# Side-chain substitutions in a minibinder designed against adenylyl-sulfate kinase

The target was adenylyl-sulfate kinase, an enzyme of sulfate activation, from an Elusimicrobiota bacterium. The site comprised a helical stretch and the loop that follows it.

Target sequence: MLWFTGLSGSGKSTIAQAVARGLTERGKSVLILDGDAVRGTLHRDLKFSSDDILENNRRLAALCSEALGKYDYVLVPVISPFRRGREYARRLLEPHFAELYVKASIEECIRRDVKGLYKKALAGQVENFIGLSLETPYEAPSSPNLTLDTAGEDVSASAAKVLEFVEKRTEKA

Starting binder sequence: PSAAFLRYRRRFRELSAGDPEMREIAEKQIARLRRFGYESPAHERATLERMFAAFRALYEVEQAQ

Backbone model:
Amino acid sequence: MLWFTGLSGSGKSTIAQAVARGLTERGKSVLILDGDAVRGTLHRDLKFSSDDILENNRRLAALCSEALGKYDYVLVPVISPFRRGREYARRLLEPHFAELYVKASIEECIRRDVKGLYKKALAGQVENFIGLSLETPYEAPSSPNLTLDTAGEDVSASAAKVLEFVEKRTEKA
Amino acid sequence: PSAAFLRYRRRFRELSAGDPEMREIAEKQIARLRRFGYESPAHERATLERMFAAFRALYEVEQAQ
């Protein structure tokens, strides 16, 4: 399974969708578990404290574990700001876990902010916005399985790197 | 308040001086940064730098429109 971590607006979901199309074209069954969608439906009881963010990540990892019995690939685009939350998912899902860092600086995400979410958060209209909240900074991975530097790279180039990574990983299995 | 906080407070204010909407946003960020409980002077400097960079990026986007 592929765990896409990065800031809001970094391109996680768009890249995951492109990768899913590429895997499906190769005859693989694929599920996307989008962290924002899951929080809005299955995890409504969670708020946005650090503990709630970690609990949402734990619940997503459990859903991935269950889905791996049914799908060849599970793709999880989710901010997952804390290293220890991602490490929990890695331990639960090994050897099938890969951490993919969708790298974009907060400045780049602000420049891309088509929906104005970063502006609203800086204006105080959105509380606990991950990356701008003083209590919930984004902790970049120190040793990701793959880094996708999306500043100056389009979605198709990023998706191609992921598909190549996946092919090399399955050739060794 | 720390010397780092006072330097960044000035920078927020200087950048936004000509734009009332951006000034209001700047003052909101200054207030948050003032009352936050930093773990160390290094943590404070890193936080101030990161939040100012985010504000400057927003300012630049708003000026280009």

The second and third helices of the 65-residue binder faced this site, where the target presented nonpolar Ile110, Leu122, Leu132 and Leu134 alongside charged Glu107, Arg111 and Lys119. Throughout, residues numbered above 100 belong to the target and all others to the binder.

Nothing was measured: all structures were predicted, and each substitution was judged by a computed score for the interface. Each design was made from the running best and compared with it.

## 1. K28Y

K28Y increased predicted affinity and became the running best. The original lysine had hydrogen-bonded to the backbone of target Ala123, whereas tyrosine lay against Leu122, Ala123 and Gly124. Covering this largely nonpolar helix end with a ring was probably worth more than the hydrogen bond, even though binder Gln29 stopped packing against Leu122.

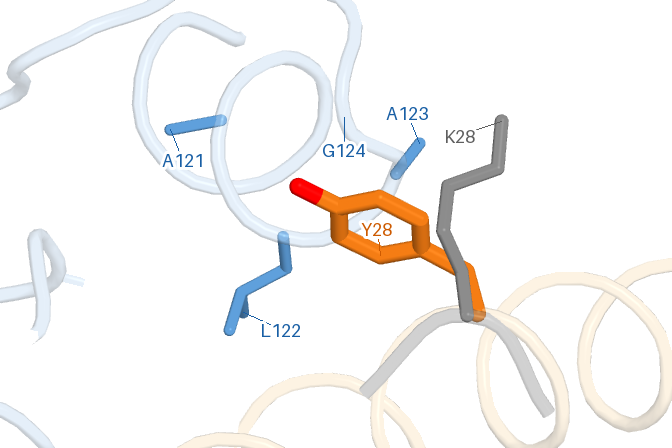
K28Y, with the old side chain in gray, the new one in orange and target residues Ala121 to Gly124 in blue. Dashes in these pictures mark polar contacts in a single prediction; the description keeps to bonds found in a majority of the models.

## 2. I25G

I25G gave a far poorer predicted binder and was discarded. Isoleucine had rested on target Leu122 and Ala123, but glycine hardly reached Leu122. Removing the side chain presumably uncovered nonpolar surface, and the flexibility of glycine may also have destabilized the second helix.

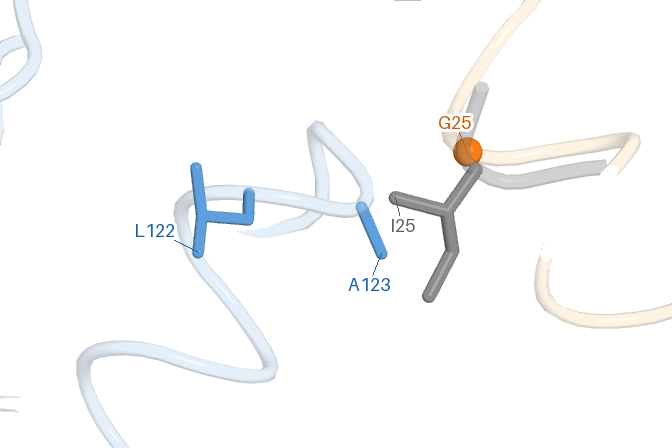
I25G beside target Leu122 and Ala123.

## 3. Y28L

Y28L left predicted affinity about the same, so Tyr28 stayed. Leucine retained only Ala123 among the ring's partners. Binder Gln29 regained its packing on Leu122, while Arg32 lost its contacts with Leu132 and Leu134. A smaller hydrophobic side chain apparently sufficed here.

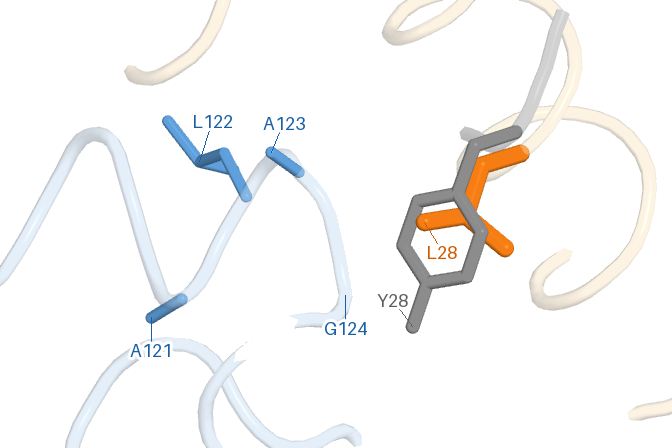
Y28L with target residues Ala121 to Gly124.

## 4. I25V

The calculation was essentially indifferent to I25V, and Ile25 was kept. Valine, one carbon smaller, gave up target Leu122 but still met Ala123. Set beside the glycine result, this suggested that the side chain could be trimmed provided some nonpolar packing remained.

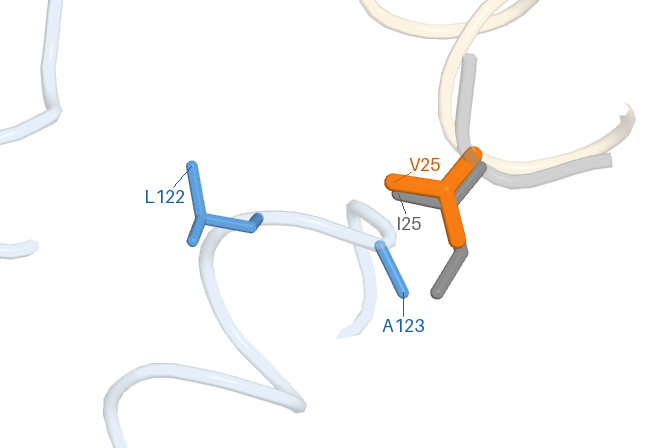
I25V next to target Leu122 and Ala123.

## 5. A54Y

A54Y was favored by the calculation and joined K28Y in the running best. From the third helix, alanine had reached only target Ile106; tyrosine also engaged Tyr118, Leu122, Gly131 and Leu132. The ring probably filled a hydrophobic hollow between the target's helical stretch and loop. Elsewhere, binder Arg50 gained hydrogen bonds to the backbone of Ser133 and Leu134, and Ile25 met Lys119, while Leu33, Ala53 and Ala57 lost some packing.

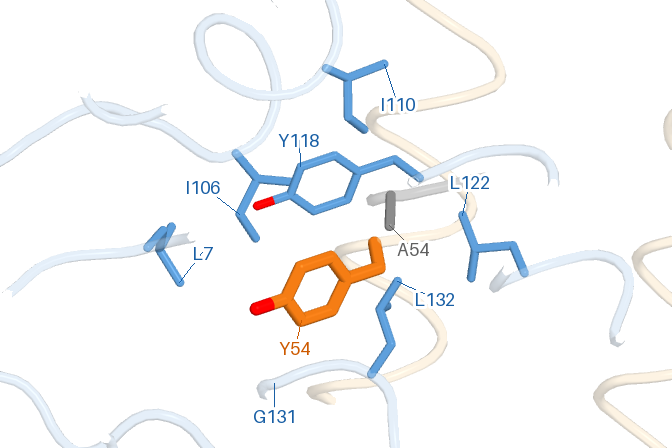
A54Y among target Ile106, Tyr118, Leu122, Gly131 and Leu132.

## 6. R50Y

R50Y produced a comparable predicted binder and was not adopted. Arginine had hydrogen-bonded to the target backbone at Gly131, Ser133 and Leu134 while leaning on Pro137. Tyrosine kept the proline contact and bonded to the backbone of Gly131 and Tyr138, so one way of holding the loop seemed to replace another.

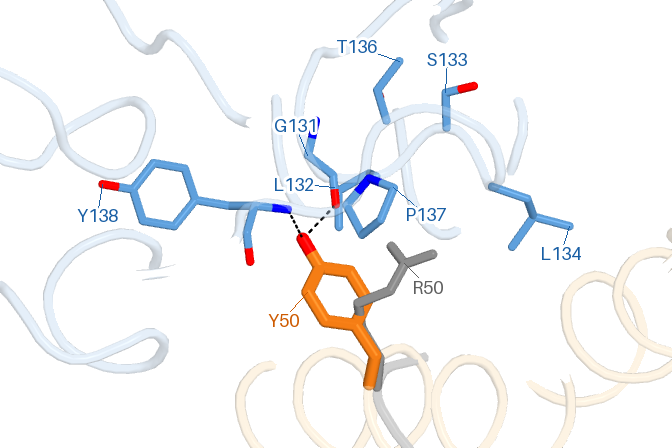
R50Y along the target loop, including Gly131, Ser133, Leu134, Pro137 and Tyr138.

## 7. A57Y

With A57Y, predicted affinity decreased sharply, and alanine was retained. Both residues contacted target Ile106 and Glu107, so the added bulk found no new partner. Meanwhile, binder Arg50 lost its bonds to Ser133 and Leu134, and Met51 left Leu132. The ring may have been too large for the gap, displacing the third helix from the target loop.

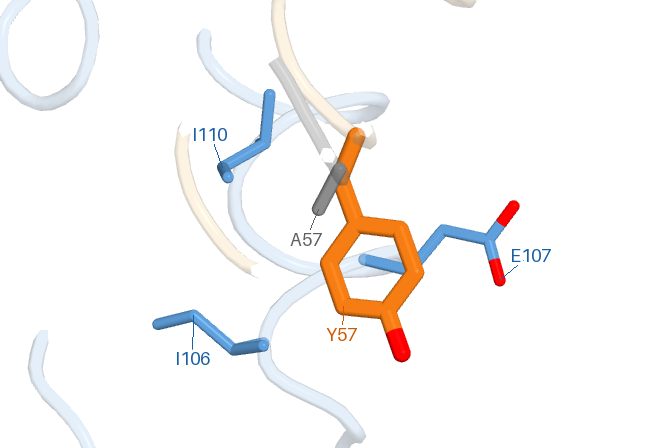
A57Y facing target Ile106, Glu107 and Ile110.

## 8. E62L

E62L was neither favored nor disfavored, leaving the running best unchanged. Glutamate had packed against target Lys119 and formed a salt bridge with it, whereas leucine only grazed it. The ion pair evidently added little in the model, as is common when water competes for surface charges.

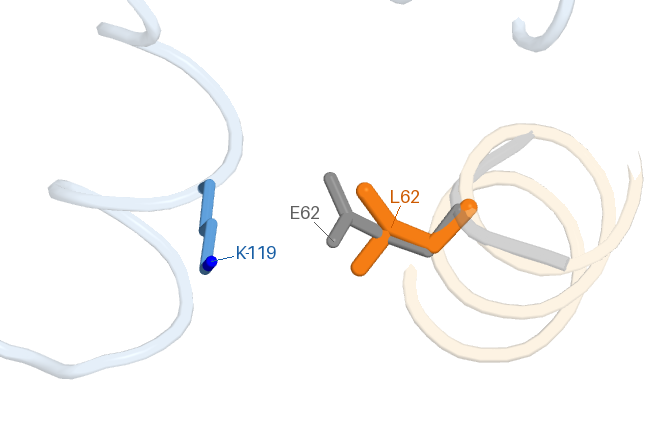
E62L beside target Lys119.

## 9. E21T

Predicted affinity held roughly steady with E21T, which was set aside. Binder Glu21 had also formed a salt bridge with target Lys119, and the short, neutral threonine scarcely reached that residue. Either bridge thus appeared dispensable alone, although the two were never removed together.

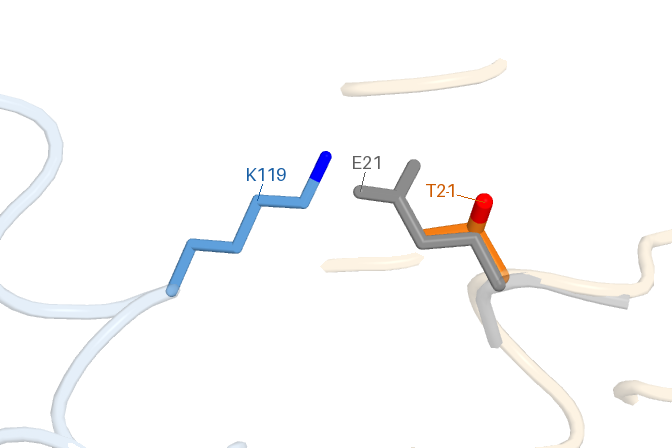
E21T near target Lys119.

## 10. V61T

V61T was inferior by the score and was rejected. Valine had packed against target Glu107 and Ile110, while threonine made only marginal contact with Ile110 and Arg111. The two side chains are similar in shape, so placing a hydroxyl where a methyl had been probably suited the nonpolar Ile110 less well. Binder Arg50 also lost its hydrogen bonds to the loop, which may have contributed.

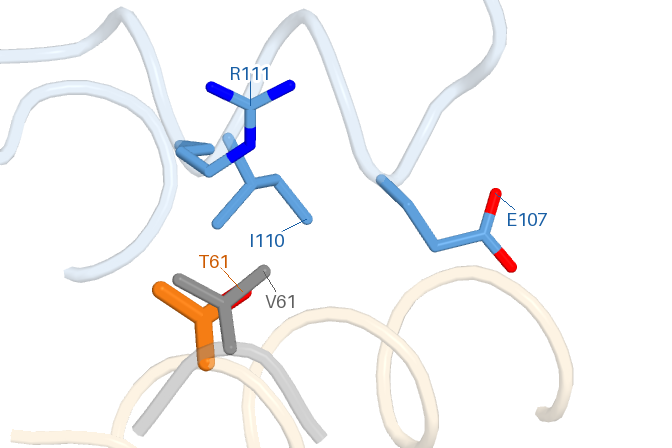
V61T with target Glu107, Ile110 and Arg111.

## 11. Y54R

The calculation strongly disfavored Y54R, so Tyr54 remained. Arginine contacted target Ile106, Ile110 and Leu132 and bonded to the Gly131 backbone, but it abandoned Tyr118 and Leu122. The hydrogen bonds from binder Arg50 to the loop disappeared as well. A flexible, charged side chain was probably a costly replacement for a ring in such hydrophobic surroundings.

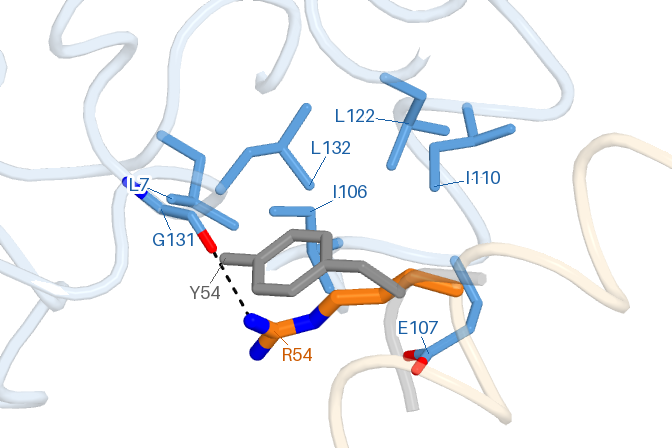
Y54R among target Ile106, Ile110, Leu122, Gly131 and Leu132.

## 12. Y28Q

Y28Q yielded a poorer predicted binder and was dropped. Glutamine kept only the contact with target Ala123, and binder Arg32 disengaged from Leu132 and Leu134. Y28L had incurred those same losses without penalty, so they could not alone explain the decrease. The polarity of glutamine was a likelier cause, perhaps together with the loss of the bond between binder Arg50 and Gly131.

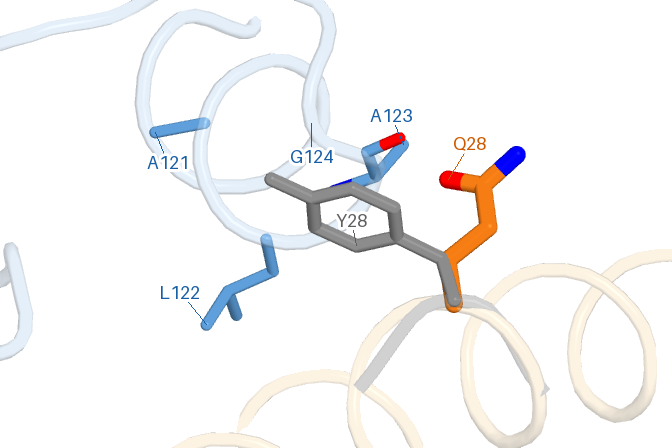
Y28Q against target residues Ala121 to Gly124.

## 13. E62Q

E62Q was about equal by the score and was not carried forward. The salt bridge to target Lys119 became a hydrogen bond from a neutral amide. As with leucine, the result implied that position 62 did not require a negative charge.

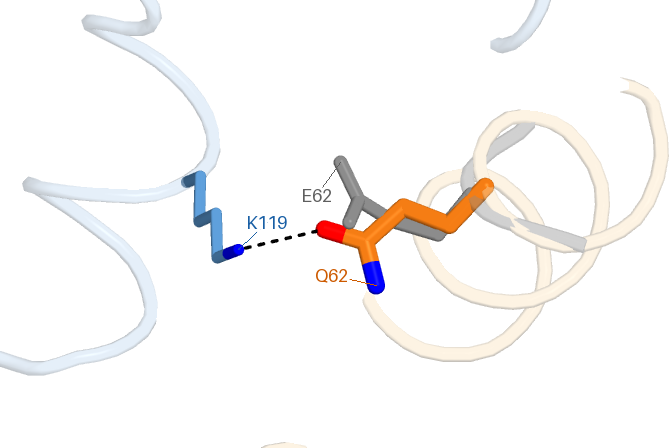
E62Q next to target Lys119.

## 14. Y28F

Y28F made no appreciable difference to predicted affinity, and tyrosine was kept. Phenylalanine covered the same target residues, Leu122, Ala123 and Gly124, so the hydroxyl seemed unnecessary. Hydrophobic bulk best explained why tyrosine, phenylalanine and leucine fared alike here, ahead of lysine and glutamine.

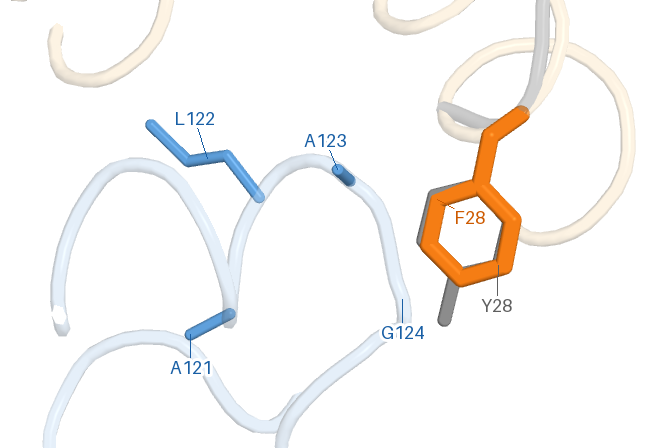
Y28F alongside target residues Ala121 to Gly124.

## 15. M51I

M51I gave a better predicted binder and entered the running best with K28Y and A54Y. Isoleucine sat against target Leu132 and Leu134, just as methionine had, and binder Gln29 recovered its packing on Leu122. The contacts offered little further explanation, though a branched, less flexible side chain may have fitted the leucines more snugly.

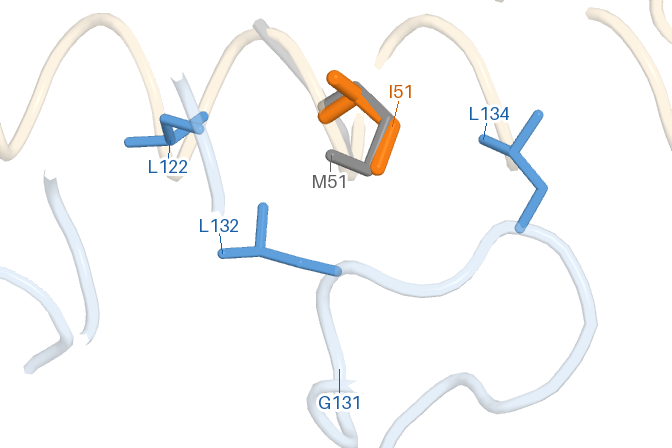
M51I with target Leu122, Gly131, Leu132 and Leu134.

## 16. F36Y

F36Y was neutral in the calculation, and Phe36 stayed. From a loop of the binder, either ring rested on target Leu134 and Glu135. The added hydroxyl made no hydrogen bond to the target, which probably explained its lack of effect.

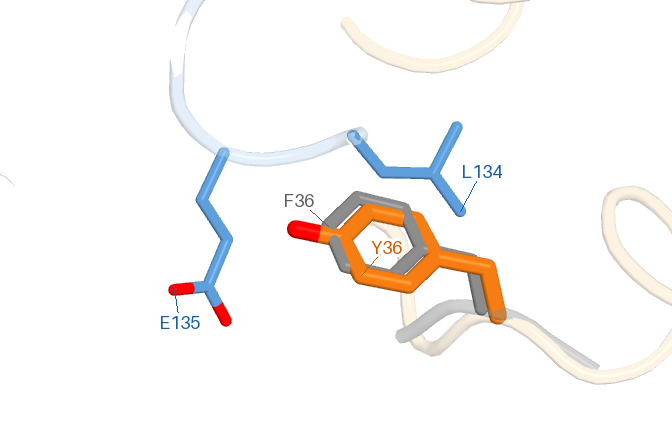
F36Y beside target Leu134 and Glu135.

## 17. R50F

R50F was far inferior by the score and was discarded. Phenylalanine preserved the packing on target Pro137 but none of the backbone hydrogen bonds, and binder Gln29, Ile51 and Tyr54 also lost some packing. Tyrosine, which differs only by a hydroxyl, had been tolerated, albeit before M51I was adopted. The contrast suggested that hydrogen bonding to the loop mattered more than positive charge.

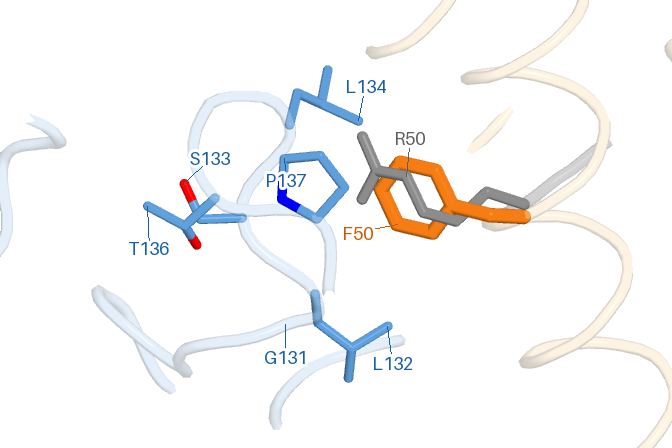
R50F along the target loop, including Gly131, Ser133, Leu134 and Pro137.

## 18. E60K

After E60K, predicted affinity was essentially unchanged, and the running best stood. Binder Glu60 had lain close to the like-charged target Glu107, whereas lysine packed against it. Relieving this apparent repulsion brought no benefit, perhaps because solvent already screened the charges.

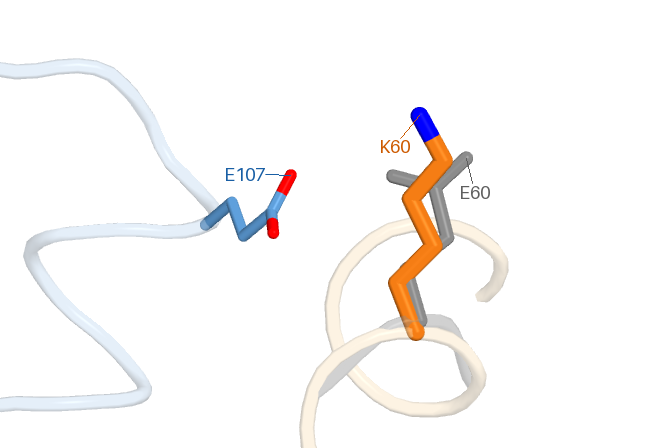
E60K near target Glu107.

## The final design

The best design overall was K28Y/M51I/A54Y. It was a far better predicted binder than the starting sequence, and its interface was modelled with confidence.

Final binder sequence: PSAAFLRYRRRFRELSAGDPEMREIAEYQIARLRRFGYESPAHERATLERIFAYFRALYEVEQAQ

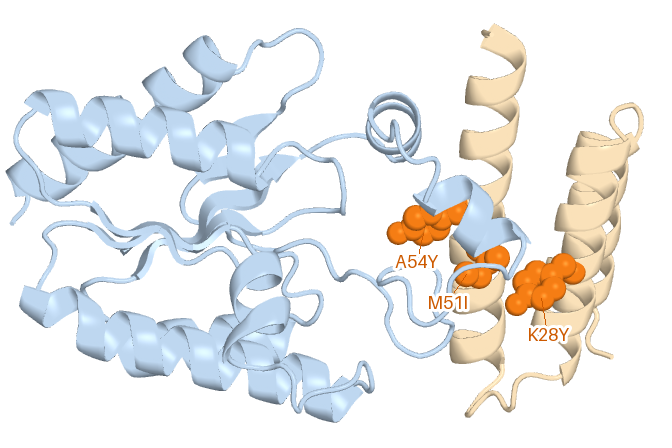
The final complex, with the target in pale blue, the binder in pale orange and the K28Y/M51I/A54Y side chains as orange spheres.

## What the predictions favor at this site

The predictions favored a hydrophobic interface supported by hydrogen bonds to the target loop. Binder Tyr54 bridged target Ile106, Tyr118, Leu122 and Leu132, and isoleucine was preferred to methionine at position 51, against Leu132 and Leu134. Around target Leu122 and Ala123, the calculation favored an aromatic residue or leucine at binder position 28, and isoleucine or valine at 25. Position 50 appeared to need a side chain able to bond to the loop backbone, such as arginine or tyrosine. By contrast, the charges at binder positions 21, 60 and 62 could each be altered with little predicted effect.

The choices to avoid, by the same calculations, were glycine at 25, lysine or glutamine at 28, a purely nonpolar ring at 50, arginine at 54, a bulky ring in place of Ala57, and polar threonine in place of Val61.